The target, a DUF2283 domain-containing protein from Methanomassiliicoccales, offers a largely helical site crowded with acidic side chains, among which sit arginines and a few nonpolar groups. An antibody Fv must cover this surface while compensating the charged groups it strips of water.

Target sequence: MDIVEGIVKKRLEALRSRGDGSSYEDDHMETECGTRGLIRITDRQGEVVGLEFIEPEDLWFDPDAVEEYAETLEDGISVTVIVPDEERLRAEATLREEVGREVKVLSYSEIGKLS

Starting Fv: VH: DVQLQESGPSLVKPSQTLSLTCSVTGDSRKLALLSWIRKFPGNRLEYMGYVTDEGGTYYNPSLKSRISITRDTSKNQYYLDLNSVTTEDTATYYCANDLFDYWGQGTLVTVSA VL: DIVLTQSPATLSVTPGNSVSLSCRASQSVLKNLHWYQQKSHESPRLLIKYASRLESGIPSRFSGSGSGTDFTLSINSVETEDFGMYFCQQNKGNLSTFGGGTKLEIK

Numbering is sequential along each chain. Antibody residues are labelled heavy or light; all others belong to the target. Every structure and binding outcome here is a computational estimate, and none has been measured. Each variant is compared with its parent, the best design so far.

## Variant 1

Problem: Heavy Ser35 has no steady target contact, and heavy Thr57 grazes Leu89. Is heavy Ser35Tyr + heavy Thr57Ser predicted to be a weaker or stronger partner?

Solution: Far weaker, it appears, with no reliable pose. The old contacts do not explain this, though a tyrosine may not fit the serine's space.

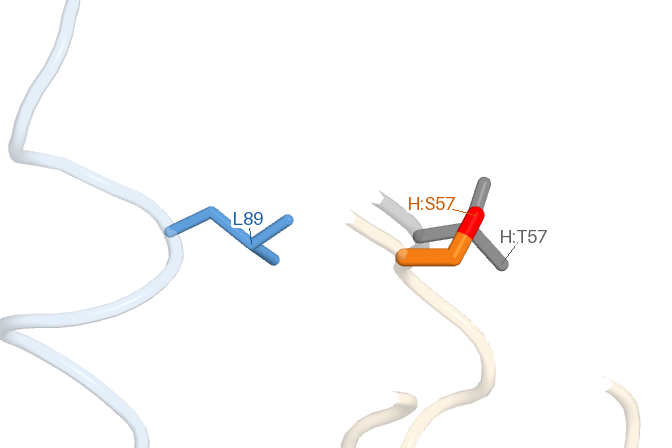
Heavy Thr57Ser beside Leu89, with the old side chain gray, the new one orange and target residues blue. Here and below, any dashes link polar atoms that lie close in one sampled model; only those that persist from model to model count as bonds in the text.

## Variant 2

Problem: Heavy Ala32 touches Ala93 and hydrogen-bonds through its backbone to Glu97, heavy Leu99 meets Glu98, and light Asn94 bonds to the Glu86 backbone. Does heavy Ala32Leu + heavy Leu99Asn + light Asn94Trp gain or lose predicted affinity?

Solution: It loses heavily, and no binding mode is dependable. Tryptophan may be too bulky to reproduce the asparagine's bond, but blame cannot be assigned.

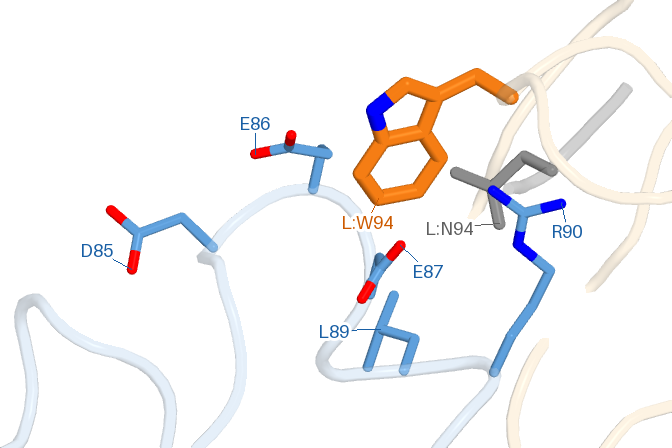
Light Asn94Trp near Glu86, Leu89 and Arg90.

## Variant 3

Problem: Light Leu30 rests against Cys33, and light Asn91 hydrogen-bonds to Arg90. Is predicted binding impaired by light Leu30Ser + light Asn91Glu?

Solution: Yes, severely, and the pose becomes uncertain. Glutamate could pair with arginine, but burying it may be costly, and serine offers Cys33 less nonpolar surface.

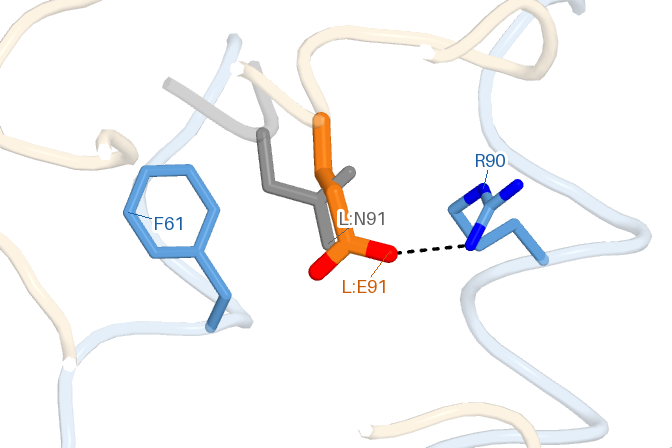
Light Asn91Glu with Phe61 and Arg90.

## Variant 4

Problem: Heavy Leu31 grazes Glu97, while heavy Asp98 salt-bridges Arg90 and hydrogen-bonds to Thr94. Consider heavy Leu31Ile + heavy Asp98Asn. Does it raise, lower or preserve predicted binding?

Solution: It raises it, making this the parent. Heavy Ile31 stays peripheral. Heavy Asn98 hydrogen-bonds to Arg90 and Thr94, touches Ala93, and joins heavy Leu99 in making backbone bonds to Glu97. Removing a negative charge plausibly lets the loop settle nearer that glutamate.

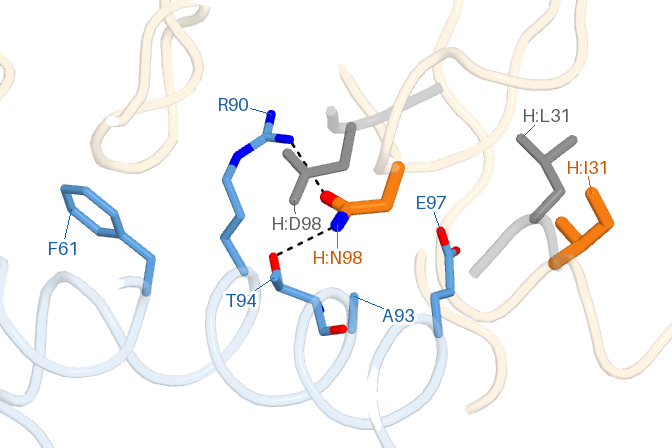
Heavy Asp98Asn + heavy Leu31Ile with Arg90, Thr94 and Glu97.

## Variant 5

Problem: Heavy Ala32 contacts Ala93, Arg96 and Glu97, and heavy Leu99 contacts Glu97 and Glu98. Quick check on heavy Ala32Tyr + heavy Leu99Arg: predicted gain, loss or wash?

Solution: A wash, so the parent stays. Heavy Arg99 salt-bridges Glu98 and heavy Tyr32 keeps the alanine's neighbours, but both positions lose their backbone bonds to Glu97. The changes may cancel.

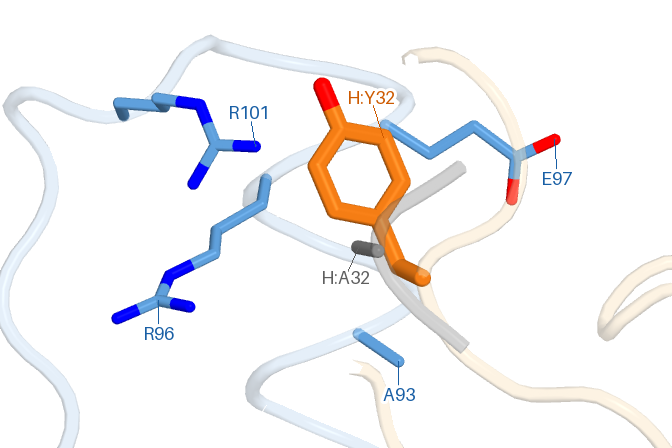
Heavy Ala32Tyr with Ala93, Arg96 and Glu97.

## Variant 6

Problem: Heavy Tyr50 lies against Arg90, and heavy Leu99 against Glu97 and Glu98. Up, down or flat: how does heavy Tyr50Ser + heavy Leu99Tyr affect predicted binding?

Solution: Down. Heavy Tyr99 hydrogen-bonds to Glu98 but loses the backbone bond to Glu97, and heavy Ser50 scarcely reaches Arg90. Losing the ring against that arginine is a plausible cost.

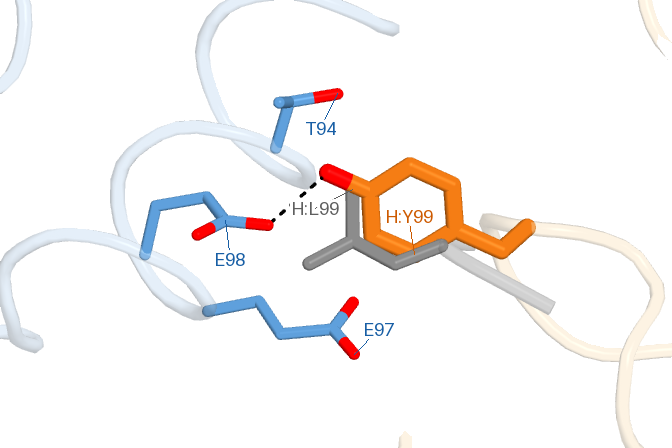
Heavy Leu99Tyr with Thr94, Glu97 and Glu98.

## Variant 7

Problem: Heavy Asp53 salt-bridges Arg96 and Arg101, and heavy Leu99 contacts Glu97 and Glu98. Light Tyr50 touches Phe61 and Pro63 and hydrogen-bonds to Glu98. Is heavy Asp53Tyr + heavy Leu99Arg + light Tyr50Phe a weaker or stronger partner in the model?

Solution: Stronger, it appears, and it becomes the parent. The pose shifts, leaving heavy Tyr53 without steady contact. Heavy Arg99 salt-bridges Glu98 and bonds to the Phe61 backbone, while light Phe50 covers Phe61, Asp62 and Pro63. Removing the hydroxyl may free Glu98 for the arginine, which brought no net gain in variant 5.

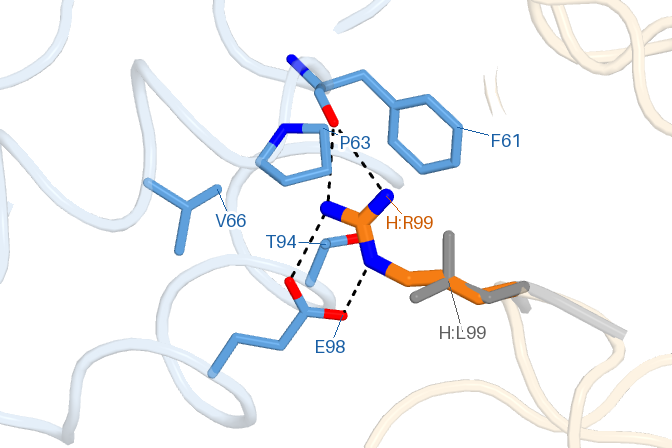
Heavy Leu99Arg with Phe61 and Glu98, the old binder laid onto the new pose.

## Variant 8

Problem: Heavy Asn98 hydrogen-bonds to Thr94, and light Lys92 touches Glu57. Does heavy Asn98Asp + light Lys92Arg gain or lose predicted affinity?

Solution: It loses affinity, despite new salt bridges from heavy Asp98 to Arg90 and light Arg92 to Glu57. The heavy Glu54 bridge to Arg96 disappears. Together with variant 4, this suggests that charge at heavy 98 costs more than it earns.

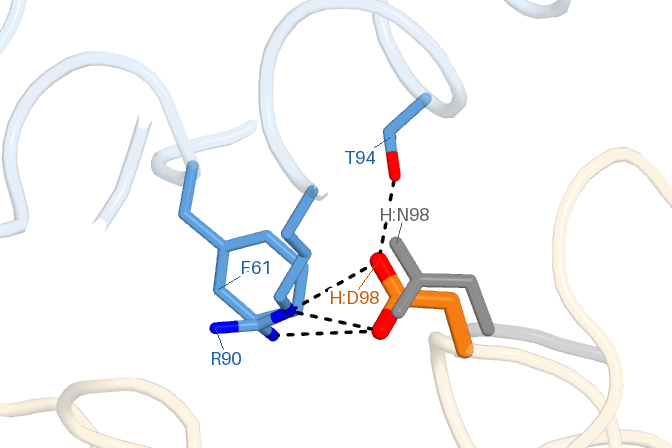
Heavy Asn98Asp with Phe61, Arg90 and Thr94.

## Variant 9

Problem: Heavy Tyr50 contacts Arg90, heavy Gly56 grazes Leu89, and light Leu30 meets Cys33 and Asp58. Is predicted binding impaired by heavy Tyr50Trp + heavy Gly56Leu + light Leu30Gln?

Solution: Yes, greatly. Both larger heavy residues reach Leu89, but light Gln30 loses Asp58 and light Asn32 leaves Phe61. Added bulk may disturb the fit, or light 30 may prefer a nonpolar group.

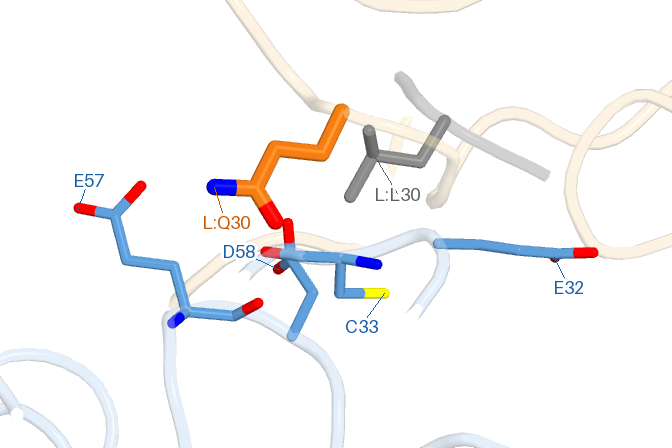
Light Leu30Gln with Cys33 and Asp58.

## Variant 10

Problem: Heavy Ala32 touches Ala93 and bonds through its backbone to Glu97, while light Arg53 salt-bridges Asp62 and Asp64. Does heavy Ala32Trp + light Arg53Leu raise, lower or preserve predicted binding?

Solution: It lowers it. Heavy Trp32 reaches Arg96 but loses the backbone bond, light Leu53 touches only Pro63, and heavy Arg99 leaves Phe61. The new packing probably cannot repay the lost polar contacts.

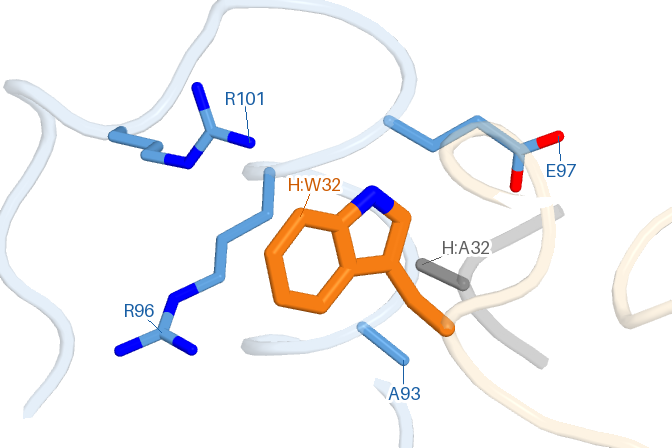
Heavy Ala32Trp with Ala93, Arg96 and Glu97.

## Variant 11

Problem: Heavy Ala32 contacts Ala93 and Glu97, heavy Thr52 contacts Ala93, and light Lys92 contacts Glu57. For heavy Ala32Tyr + heavy Thr52Ile + light Lys92Arg, is the prediction gain, loss or wash?

Solution: Gain, and all three are carried forward. Heavy Tyr32 adds Arg96, this time keeping the backbone bond to Glu97. Heavy Ile52 spans Leu89 and Ala93, and light Arg92 salt-bridges Glu57. Since the tyrosine and arginine each appear in earlier variants without a gain, the isoleucine's nonpolar fit is an attractive, unproven explanation.

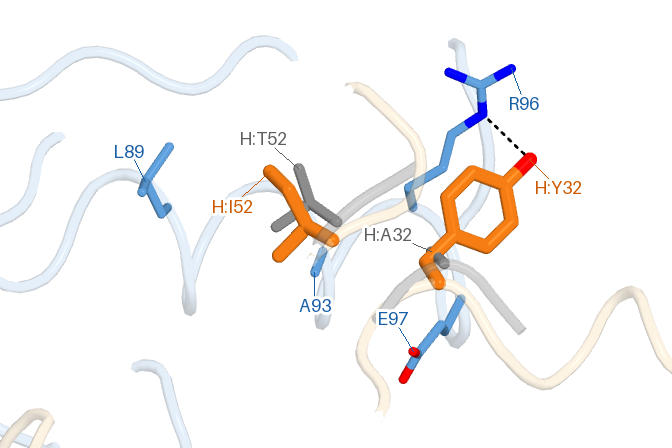
Heavy Ala32Tyr + heavy Thr52Ile with Leu89, Ala93, Arg96 and Glu97.

## Variant 12

Problem: Heavy Leu33 touches Arg90 and Ala93, heavy Asn98 bonds to Thr94 and Glu97, and light Phe50 covers Phe61 through Pro63. Does heavy Leu33Phe + heavy Asn98Gly + light Phe50Gly send predicted binding up, down or nowhere?

Solution: Far down, with a shifted pose. Heavy Phe33 loses Ala93, heavy Gly98 loses Thr94, and light Gly50 merely brushes Pro63. The glycines probably leave gaps at both helical patches.

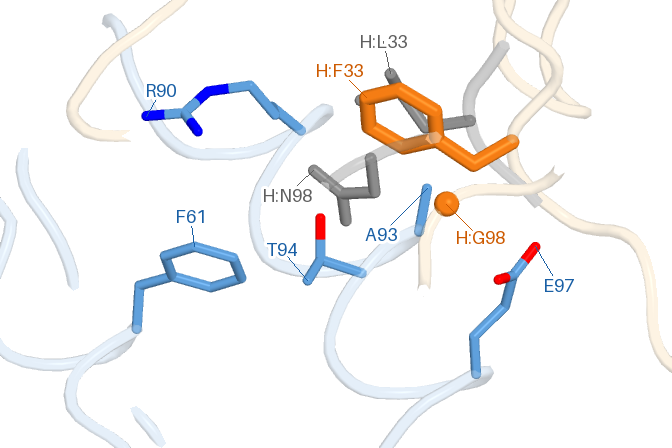
Heavy Leu33Phe + heavy Asn98Gly with Arg90, Ala93, Thr94 and Glu97.

## Variant 13

Problem: Heavy Tyr50 contacts Leu89 and Arg90, heavy Ile52 contacts Leu89 and Ala93, and heavy Arg99 links Phe61 with Glu98. Is heavy Tyr50Arg + heavy Ile52Leu + heavy Arg99Asn predicted to be weaker or stronger?

Solution: Much weaker, it appears, with no trustworthy pose. Heavy Arg50 may repel Arg90, and asparagine lacks the reach and charge of heavy Arg99.

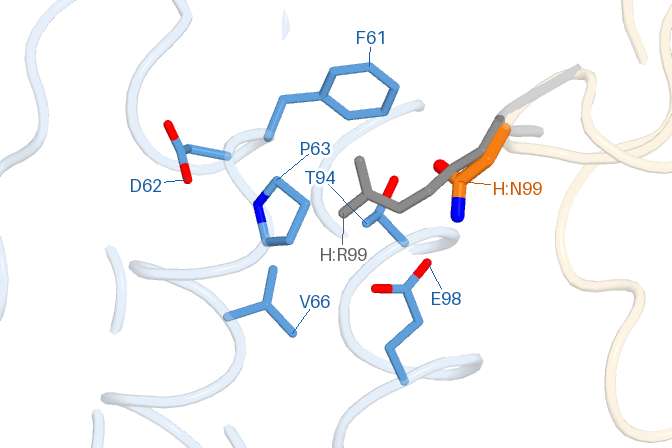
Heavy Arg99Asn with Phe61 and Glu98, the variant laid onto the parent's pose.

## Variant 14

Problem: Heavy Arg99 bonds to Phe61 and Glu98, light Leu30 touches Cys33 and Asp58, and light Phe50 covers Phe61 through Pro63. Does heavy Arg99Leu + light Leu30Arg + light Phe50Tyr gain or lose predicted affinity?

Solution: It loses a great deal. Light Arg30 salt-bridges Asp58, but heavy Leu99 only touches Glu98 and light Tyr50 loses Asp62. Undoing two replacements from variant 7 likely outweighs the new ion pair.

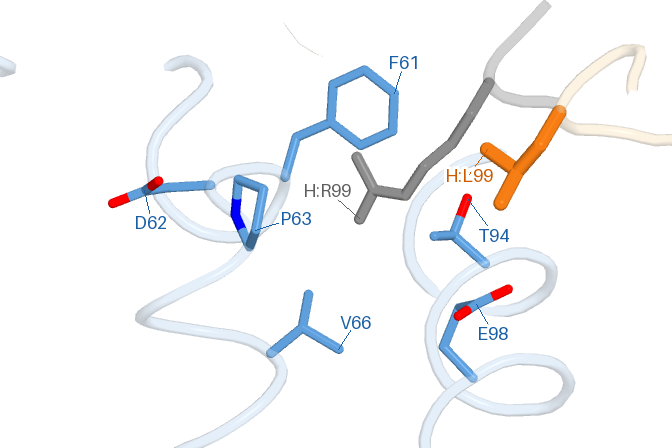
Heavy Arg99Leu with Phe61, Pro63 and Glu98.

## Variant 15

Problem: Heavy Tyr32 contacts Ala93, Arg96 and Glu97, and light Leu30 contacts Cys33 and Asp58. Is predicted binding impaired by heavy Tyr32Asp + light Leu30Phe?

Solution: Not at all; it is enhanced, and both are kept. Light Phe30 extends its coverage to Glu32. Heavy Asp32 retains the backbone bond to Glu97 but loses Arg96 and brings like charges together. Its contacts do not explain the gain, so the phenylalanine may be responsible.

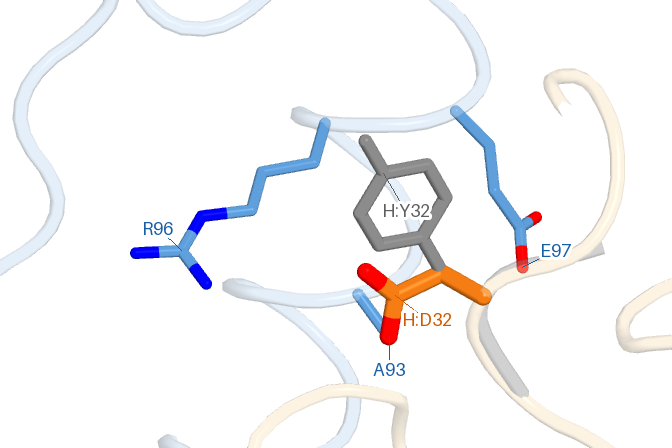
Heavy Tyr32Asp with Ala93, Arg96 and Glu97.

## What the target wants

Variant 15 is the best design overall, with a confidently modelled interface and far better predicted binding than the start.

Final Fv: VH: DVQLQESGPSLVKPSQTLSLTCSVTGDSRKIDLLSWIRKFPGNRLEYMGYVIYEGGTYYNPSLKSRISITRDTSKNQYYLDLNSVTTEDTATYYCANNRFDYWGQGTLVTVSA VL: DIVLTQSPATLSVTPGNSVSLSCRASQSVFKNLHWYQQKSHESPRLLIKFASRLESGIPSRFSGSGSGTDFTLSINSVETEDFGMYFCQQNRGNLSTFGGGTKLEIK

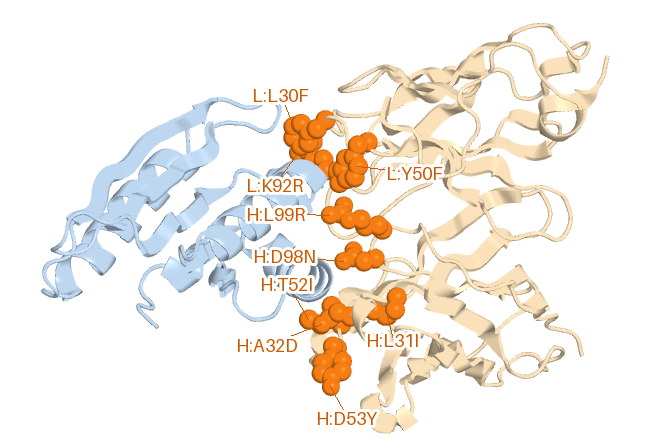
The final complex, target pale blue and binder pale orange, with side chains that differ from the start as orange spheres.

Replacements were always made together, so preferences at single positions are inferences. Along the helix from Leu89 to Glu98, the predictions favor heavy Tyr50, Leu33 and Ile52 against Leu89, Arg90 and Ala93, and neutral heavy Asn98 bonding to Thr94 and Glu97. At heavy 32, the backbone bond to Glu97 seems to matter more than side-chain size.

They also favor phenylalanines at light 50, over Phe61 and Pro63, and at light 30, over Cys33. Arginines suit three acidic spots: heavy 99 at Glu98, light 53 at Asp62 and Asp64, and light 92 at Glu57.

The predictions discourage charge at heavy 98, polar side chains at light 30, replacing heavy Tyr50, and shortening heavy Arg99 or light Phe50. They also warn against judging a design by its salt bridges alone, since several variants add one and still lose predicted affinity.